A tryptophan on a helix, flanked in sequence by basic residues on one side and glutamates on the other, marks this site on the DUF1488 domain-containing protein from Leminorella. The binder is an antibody Fv. All structures and outcomes here are computational predictions, and none comes from an assay.

Target: MNQAILFSEGERWDENYSGVYVVAFVSGFQINCCVTRRFLMQRFADAGDPESCLSLFKRHRWDLEEELVARIEDQDFNADGWIVI

Starting design: VH: QVQLVQSGAEVKKPGSSVKVSCKASGGFYSLSIVSWVRQAPGQGLEWMGGIIVEDGTTNYAQKFQGRVTITADESTSTAYMELSSLRSEDTAVYYCARAAFVYNLGTGGRFLVLDIWGQGTTVTVSS VL: QSALTQPASVSASPGQSITISCTGTSSDGRLISYISWYQQHPGKAPKLLIFDVSNRLSGVSHRFSGSKSGNTASLTISGLQAEDEADYYCSSQASLNSFVFGTGTKVTVL

This is the structural model for those sequences.
């Protein structure tokens, strides 16, 4: 079947996973995704507070979305059913 | 949720210009890639042009090349579309919309859709 | 002239099914490979319904389905309801940050 992913523009800080939350729309359901502060700090060397992490996500959105797509393809869901990187 | 809020309705005389604004609630980079689409009364949707806000790259439909200018202003988190040399057939509702990538899992390709639209700005050109 | 052609109007009674075609003028079918569909109620901005031919956005009724065959993409609305009365547009990305819209179809619920 033809499957595709569209990410929401409602990204926000998630206190539980300490990262940037975004939703991936897939036909028939949604996938909760988080890009953690740790991942952002390792990739971009200077993420700290929530506002900085959100800014880094917005500036690098498409590369980060590709990372999330790769994890969805690998079915790398955590116990809550989220993709957390 | 990101919202795109456009400037209010305009009434213009032929030969003048109009500049429509489109502000993103989530800040400048929430604009991402902005398209401008117009719709004349009783007519379909017509793509006019767009801008990649990060680097300012623009692309315009051939029909509007030379009359349309699309810009973005980081300090106000706002995209603009200016249409010059207005004529009566430019009477329309003008929409801004932002593009998002869709990732096709089968082919590995990606492409754009217009996932969030502004409320529209009515521009009336009359003598 | 648009590179994506749709019927001007389609009508049916509540509960029936309708199909809206979207045909590319390019012989290689490139424009319809990644078709999306938009719904527009009178006086409102368009909203995305279906992306990449057949993928429904969250919150879109399962009564809406998309498919393609040859150089034609199709949007089907089953169990037609009064609120489905709207204009429908197919669209495709023509190049980076540029778009083509279909000619549009007015759906009337009788």
């Amino acid at each position: 079947m033809n499957q595709a992913i569209l990410f929401s523009e409602g990204e926000r800080w998630d206190e539980n996973y300490s990262g940037v939350y975004v939703v991936a729309f897939v036909s028939g359901f949604q996938i909760n995704c988080c890009v953690t502060r740790r991942f952002l700090m390792q990739r971009f060397a200077d993420a700290g507070d929530p506002e900085s992490c959100l800014s880094l996500f917005k500036r690098h959105r498409w590369d980060l979305e590709e990372e999330l797509v790769a994890r969805i393809e690998d079915q790398d869901f955590n116990a809550d059913g989220w993709i957390v990187i | 949720q990101v919202q795109l809020v456009q400037s209010g309705a305009e009434v213009k005389k032929p030969g003048s210009s109009v500049k429509v604004s489109c502000k993103a609630s989530g800040g400048f980079y929430s604009l991402s890639i902005v398209s401008w689409v117009r719709q004349a009364p009783g007519q379909g949707l017509e793509w006019m042009g767009g801008i990649i806000v990060e680097d300012g790259t623009t692309n315009y439909a051939q029909k509007f090349q030379g009359r349309v200018t699309i810009t973005a202003d980081e300090s106000t988190s706002t995209a603009y579309m200016e249409l010059s040399s207005l004529r009566s057939e430019d009477t329309a509702v003008y929409y801004c919309a932002r593009a998002a990538f869709v990732y096709n899992l089968g082919t590995g390709g990606r492409f754009l859709v217009l996932d969030i639209w502004g409320q529209g700005t009515t521009v009336t050109v009359s003598s | 002239q648009s590179a994506l052609t749709q019927p001007a109007s389609v009508s049916a009674s509540p509960g029936q099914s309708i199909t809206i075609s979207c045909t590319g003028t390019s012989s290689d079918g490139r424009l319809i490979s990644y078709i999306s569909w938009y719904q527009q109620h009178p006086g409102k901005a368009p909203k995305l319904l279906i992306f990449d031919v057949s993928n429904r956005l969250s919150g879109v009724s399962h009564r809406f389905s998309g498919s393609k065959s040859g150089n034609t993409a199709s949007l089907t609305i089953s169990g037609l309801q009064a609120e489905d009365e709207a204009d429908y547009y197919c669209s495709s990305q023509a190049s980076l940050n540029s778009f083509v819209f279909g000619t549009g179809t007015k759906v009337t619920v009788l």

Numbering runs sequentially along each chain. Heavy-chain CDR-H1 and CDR-H3 meet at that tryptophan, target W62. CDR-H3 also reaches target Q3 and I5, while light-chain CDR-L2 lies against target A4, F25 and Q30. Each variant is built on, and compared with, the best design so far.

## Variant 1

With heavy-chain R98S and light-chain F51Y, the predicted interaction suffers badly. Heavy-chain R98 had a salt bridge to target E9, and light-chain framework residue F51 rested on target A4, I5 and L6. No reliable pose emerges, so the cost of the lost charge cannot be separated from that of the added hydroxyl.

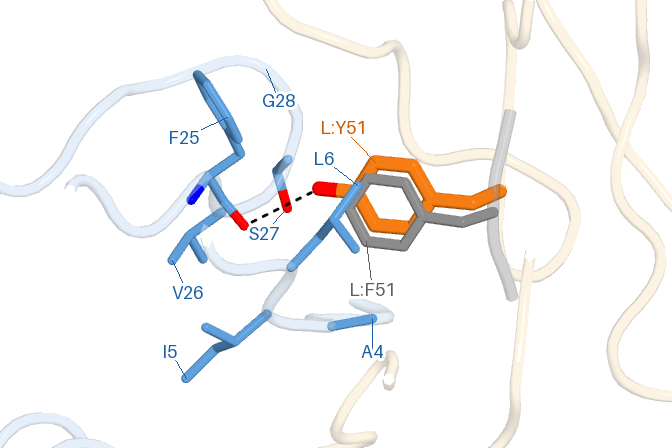
Light-chain F51Y beside target A4, I5 and L6, with the old side chain gray, the new one orange and the target blue. Throughout, dashed lines are the polar contacts of just the one model drawn; the text counts only contacts that most of the models share.

## Variant 2

The heavy-chain S30T/L31G/D115H and light-chain S58V variant is predicted to bind more tightly. Heavy-chain T30 hydrogen-bonds to the backbone of target K58 and R59, where serine only grazed the surface. Heavy-chain G31 brushes target W62, and heavy-chain H115 settles on target L6, removing an acid near target E9. Light-chain V58 keeps contact with target F25 and Q30 without serine's hydrogen bond. The mutations share the credit, and all carry forward.

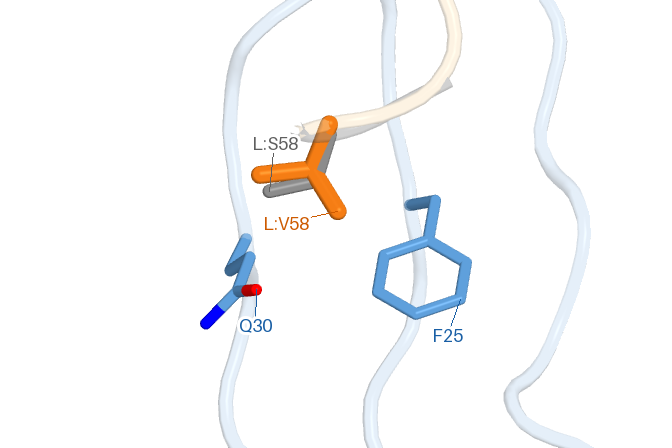
Light-chain S58V beside target F25 and Q30.

## Variant 3

For heavy-chain F28Y/F101I/N104D with light-chain D52F, predicted binding stays about level. In the heavy chain, I101 covers target W62 as phenylalanine did, Y28 makes no lasting contact, and D104 loses the hydrogen bond to target N2. Light-chain F52 trades its hydrogen bond for wider packing on target N2, Q3 and A4, so gains and losses may cancel.

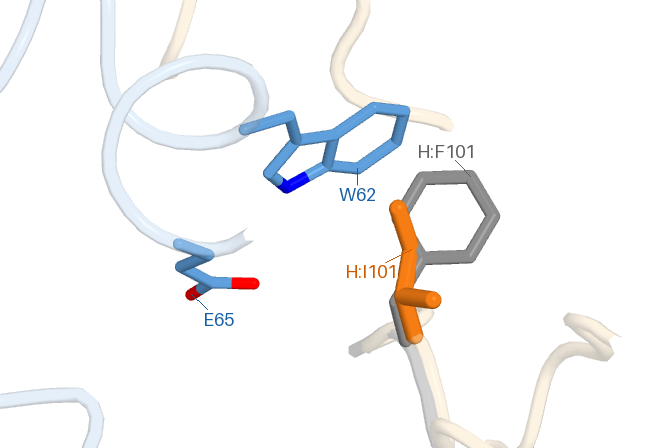
Heavy-chain F101I beside target W62 and E65.

## Variant 4

The modelled interaction suffers with heavy-chain R110N. This CDR-H3 arginine formed a salt bridge with target E66, which the shorter, neutral asparagine hardly reaches. The charge pair probably matters.

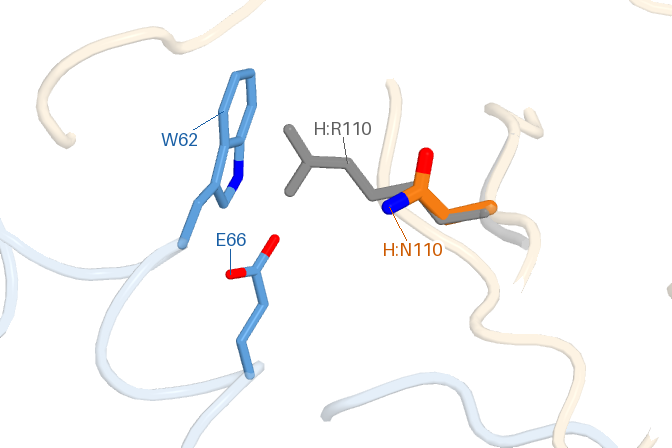
Heavy-chain R110N beside target W62 and E66.

## Variant 5

The heavy-chain L105E variant is expected to bind far less tightly. The backbone hydrogen bond to target Q3 survives, but leucine's packing on target I5 disappears and the new carboxylate sits near target E73. Lost hydrophobic contact and charge repulsion are the likely causes. Light-chain D52 and R56 also lose hydrogen bonds.

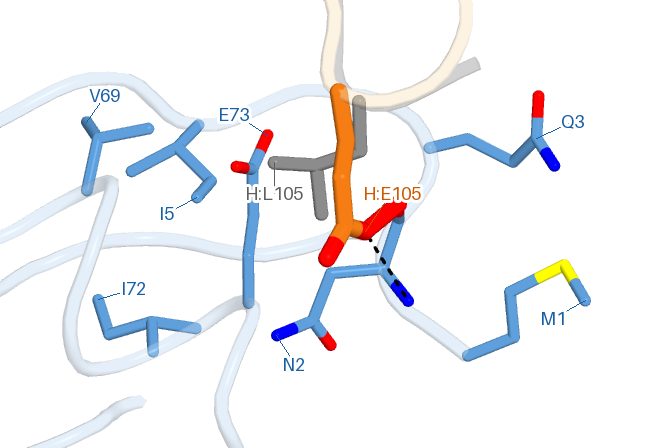
Heavy-chain L105E among target Q3, I5, V69 and E73.

## Variant 6

For heavy-chain T30F, computed binding is essentially unchanged. Phenylalanine keeps the backbone pairing with target K58 and the packing on target R59. Threonine's hydrogen bond to target R59 gives way to a backbone bond with target W62, suggesting that the hydroxyl is dispensable.

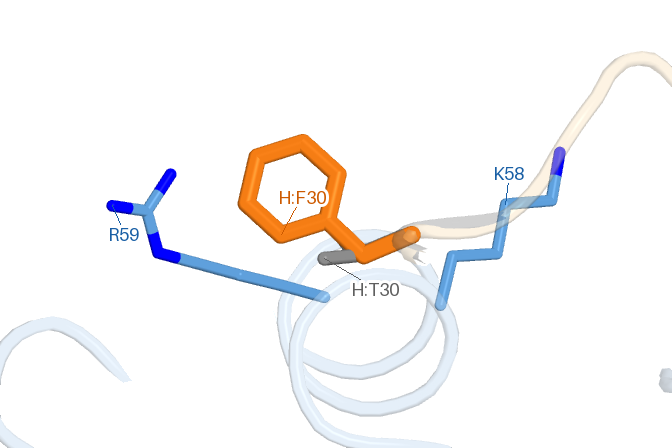
Heavy-chain T30F beside target K58 and R59.

## Variant 7

The predicted interaction benefits from heavy-chain G31K/I33V. Lysine lies against target W62, which glycine only brushed, and the smaller valine keeps isoleucine's contact with it. Lysine's long chain suits an aromatic face, though neither mutation is tested alone. Heavy-chain Y29 gains a hydrogen bond to target E11, while heavy-chain T30 loses its pairing with target K58. Both mutations are kept.

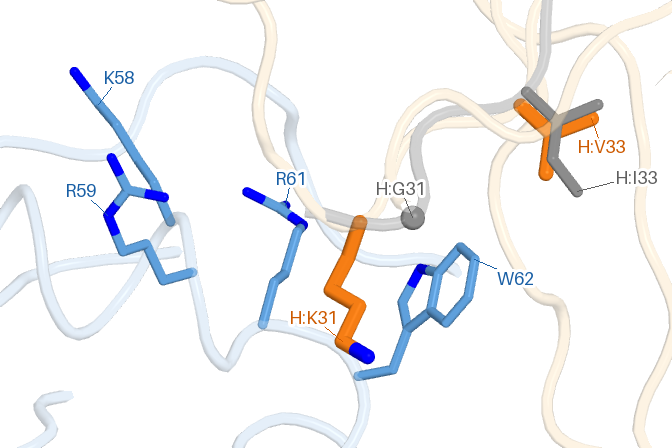
Heavy-chain G31K/I33V near target R59, R61 and W62.

## Variant 8

The heavy-chain R110L variant is predicted to bind much more weakly. Leucine rests on target W62 and gives up the salt bridge to target E66. Heavy-chain V33 also loses target W62, and heavy-chain Y103 loses target E66. Hydrophobic contact apparently cannot replace the charge here.

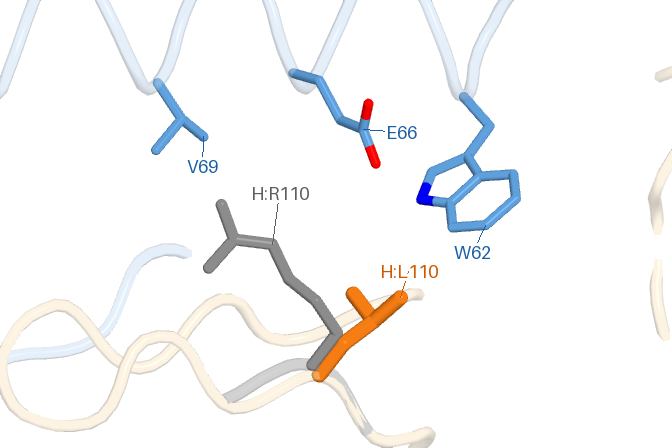
Heavy-chain R110L near target W62, E66 and V69.

## Variant 9

For heavy-chain L105M, modelled binding deteriorates. Methionine keeps leucine's contacts with target Q3, I5 and E73, so the local contacts do not explain the result. Branched leucine may simply fit better. Farther away, heavy-chain Y29 lets go of target E11.

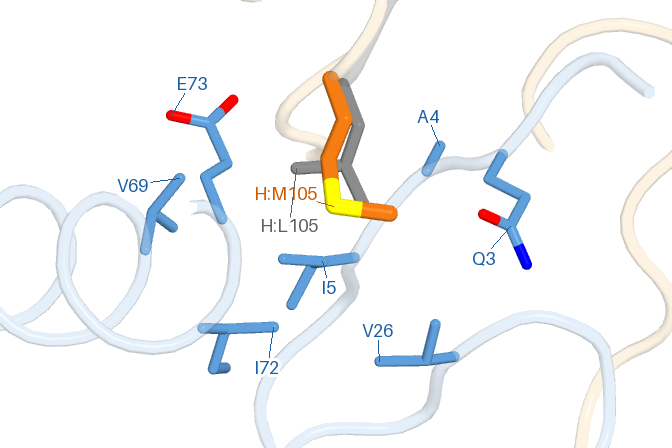
Heavy-chain L105M among target Q3, I5 and E73.

## Variant 10

With heavy-chain G26R/Y103N/G106F and light-chain N55V, the computed interaction suffers severely. Heavy-chain Y103 had paired with the backbone of target I5, hydrogen-bonded to target E65 and nestled against target F7, E66 and V69. Light-chain N55 had bonded to the backbone of target N2 and A4, while both glycines only skimmed the target. Losing the tyrosine is a plausible cause, but no dependable pose remains and no mutation is isolated.

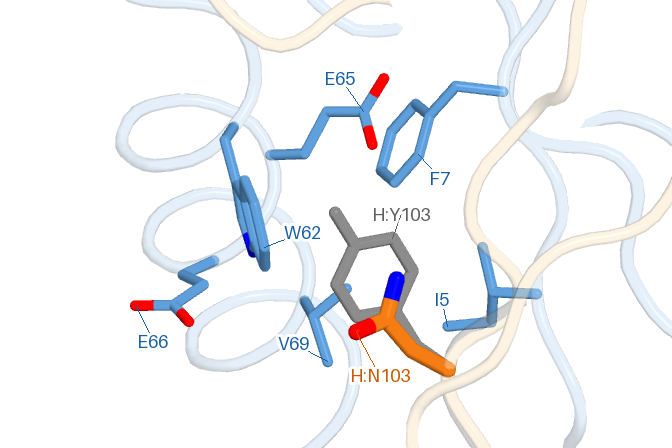
Heavy-chain Y103N among target I5, F7, E65, E66 and V69.

## Variant 11

The heavy-chain V33I/H115Y and light-chain N55G/L57P variant is expected to bind far less tightly. Heavy-chain I33 still meets target W62, and heavy-chain Y115 adds target E9 to its contact with target L6. Light-chain G55 and P57 both disengage, giving up the bonds to target N2 and A4 and the packing on target F25. The loss probably lies in CDR-L2, whose shape glycine and proline could also alter.

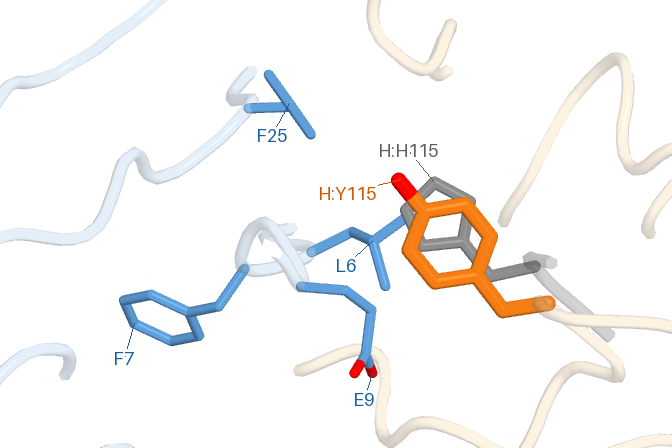
Heavy-chain H115Y beside target L6, E9 and F25.

## Variant 12

For light-chain F51R/N55M, predicted binding deteriorates sharply. Arginine hydrogen-bonds to the backbone of target A4 but abandons target L6. Methionine still touches target Q3 and A4 but lacks the amide to bond with the target backbone. Swapping the polar and nonpolar roles seems to suit this strand poorly.

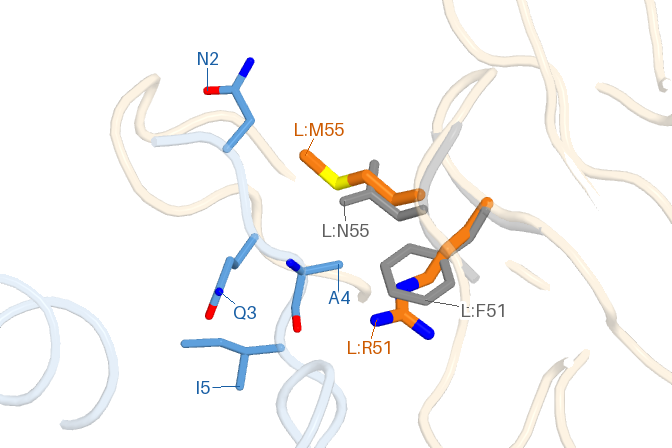
Light-chain F51R/N55M beside target N2, Q3, A4 and I5, with the old binder laid onto the new pose.

## Variant 13

The modelled interaction benefits from heavy-chain F101R. Arginine keeps phenylalanine's contact with target W62 and adds a salt bridge to target E66. The charge is the likely advantage, since isoleucine offered packing alone in a variant that stayed level. Heavy-chain T30 also regains its hydrogen bonds to target K58 and R59, though heavy-chain Y29 leaves target E11 and heavy-chain V33 leaves target W62. The mutation is kept.

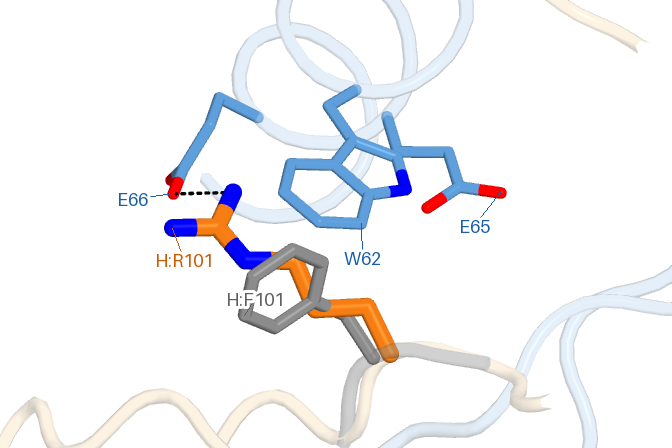
Heavy-chain F101R beside target W62, E65 and E66.

## Variant 14

The heavy-chain R98N and light-chain F51S variant is predicted to bind less tightly. Neither smaller residue holds on to the target, so the salt bridge to target E9 and the aromatic cover over target A4, I5 and L6 vanish together. Either loss could be responsible.

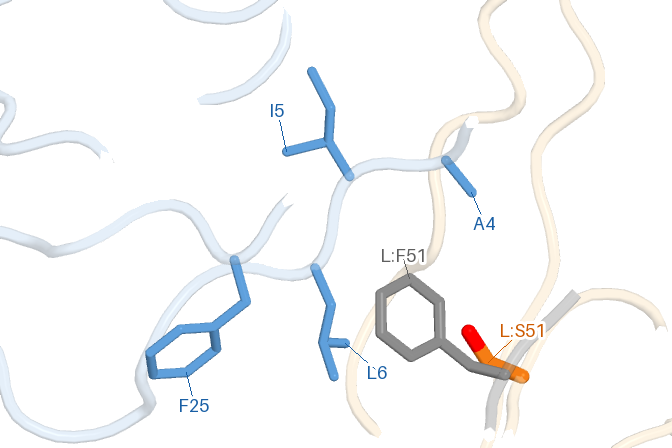
Light-chain F51S near target A4, I5, L6 and F25.

## Variant 15

For heavy-chain A100R/V113I, computed binding deteriorates. Alanine touched only target L6, whereas arginine adds salt bridges to target E9 and E65 but approaches the positive target R61. Heavy-chain I113 closes onto target L6 as heavy-chain H115 loses it, and light-chain F51 loses target A4 and I5. Crowding and repulsion may outweigh the new charge pairs.

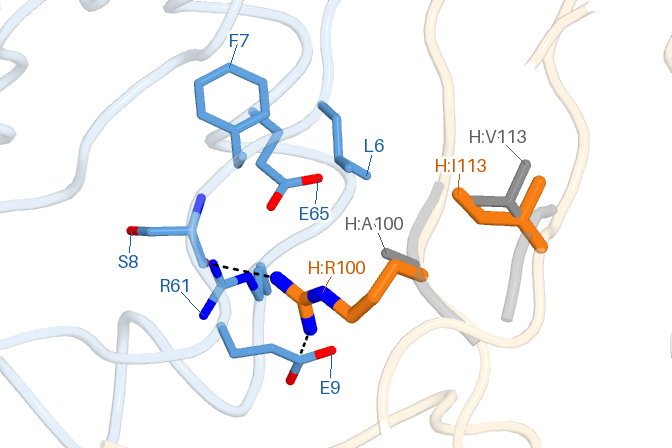
Heavy-chain A100R/V113I among target L6, E9, R61 and E65.

## Variant 16

The predicted interaction suffers with heavy-chain R110H and light-chain V58S. Histidine loses the salt bridge to target E66, and serine regains a hydrogen bond to target Q30 while dropping target F29. Earlier replacements of heavy-chain R110 make the histidine the likelier cause.

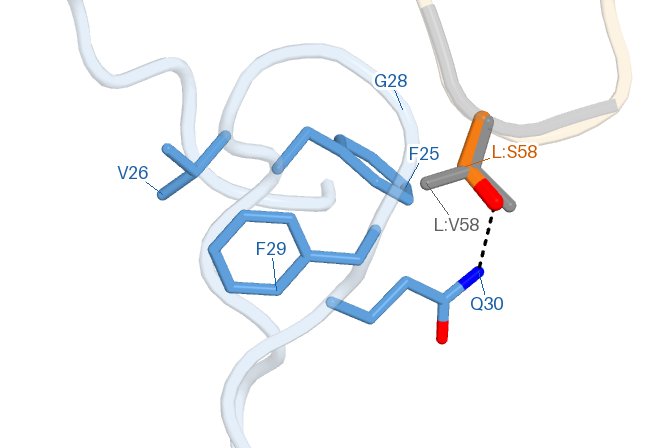
Light-chain V58S beside target F25, F29 and Q30.

## Variant 17

The heavy-chain R98I and light-chain S54R variant is expected to bind about as tightly as the best design so far. Light-chain position 54 stays peripheral, and hydrogen bonds to target N2 are lost. Isoleucine gives up the salt bridge to target E9, but heavy-chain H115 hydrogen-bonds to that glutamate and may compensate. The bridge therefore looks replaceable.

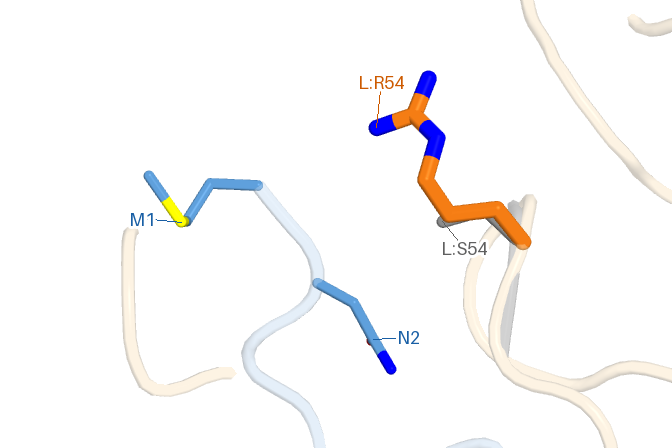
Light-chain S54R near target M1 and N2.

## Variant 18

For heavy-chain T30D with light-chain A94L, modelled binding holds steady. Aspartate stays against target R59 but loses threonine's hydrogen bonds, and forms no salt bridge despite its basic neighbours. Light-chain position 94, in CDR-L3, stays clear of the target with either residue.

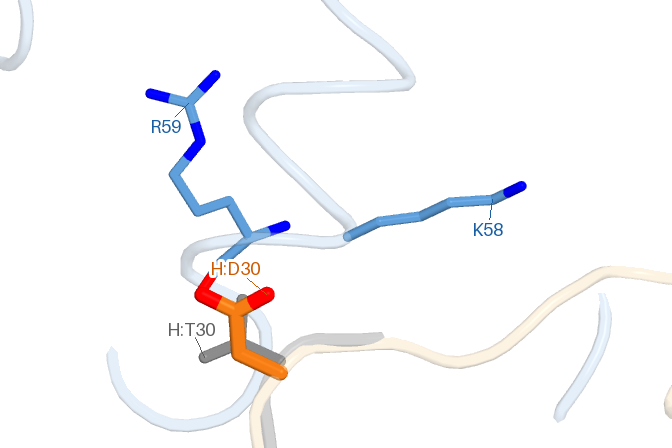
Heavy-chain T30D beside target K58 and R59.

## What this target wants

The best design overall is variant 13, predicted to bind far better than the start. It carries heavy-chain S30T/L31K/I33V/F101R/D115H and light-chain S58V.

Final design: VH: QVQLVQSGAEVKKPGSSVKVSCKASGGFYTKSVVSWVRQAPGQGLEWMGGIIVEDGTTNYAQKFQGRVTITADESTSTAYMELSSLRSEDTAVYYCARAARVYNLGTGGRFLVLHIWGQGTTVTVSS VL: QSALTQPASVSASPGQSITISCTGTSSDGRLISYISWYQQHPGKAPKLLIFDVSNRLVGVSHRFSGSKSGNTASLTISGLQAEDEADYYCSSQASLNSFVFGTGTKVTVL

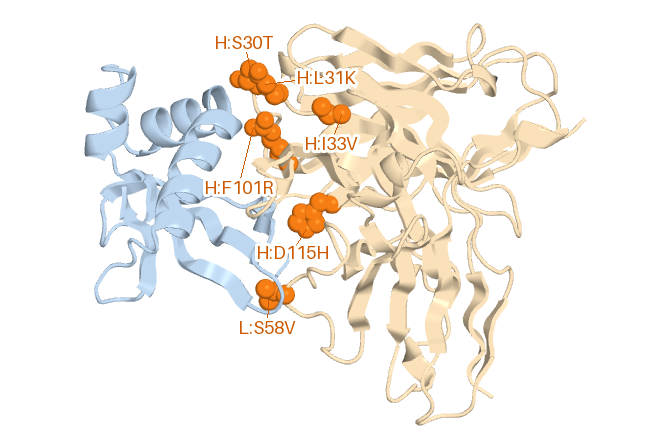
The final complex, with the target pale blue, the binder pale orange and side chains that differ from the start as orange spheres.

The predictions most clearly favor arginine at heavy-chain 101 and 110, both paired with target E66, the first also lying on target W62. They favor leucine at heavy-chain 105, against target I5, over methionine and especially over glutamate.

Evidence from combined mutations supports keeping heavy-chain Y103 between the target's strand and helix, lysine at heavy-chain 31 against target W62, and histidine at heavy-chain 115 on target L6. In the light chain it supports phenylalanine at 51, a backbone-bonding asparagine at 55, and nonpolar side chains at 57 and 58 over target F25.

Heavy-chain 30 is tolerant, and heavy-chain 98 can do without its charge in at least one setting. The predictions disfavor an acid near target E73, removing the charge at heavy-chain 110, stripping CDR-L2 of its contacts, and enlarging heavy-chain 100 and 113 together near target L6 and R61.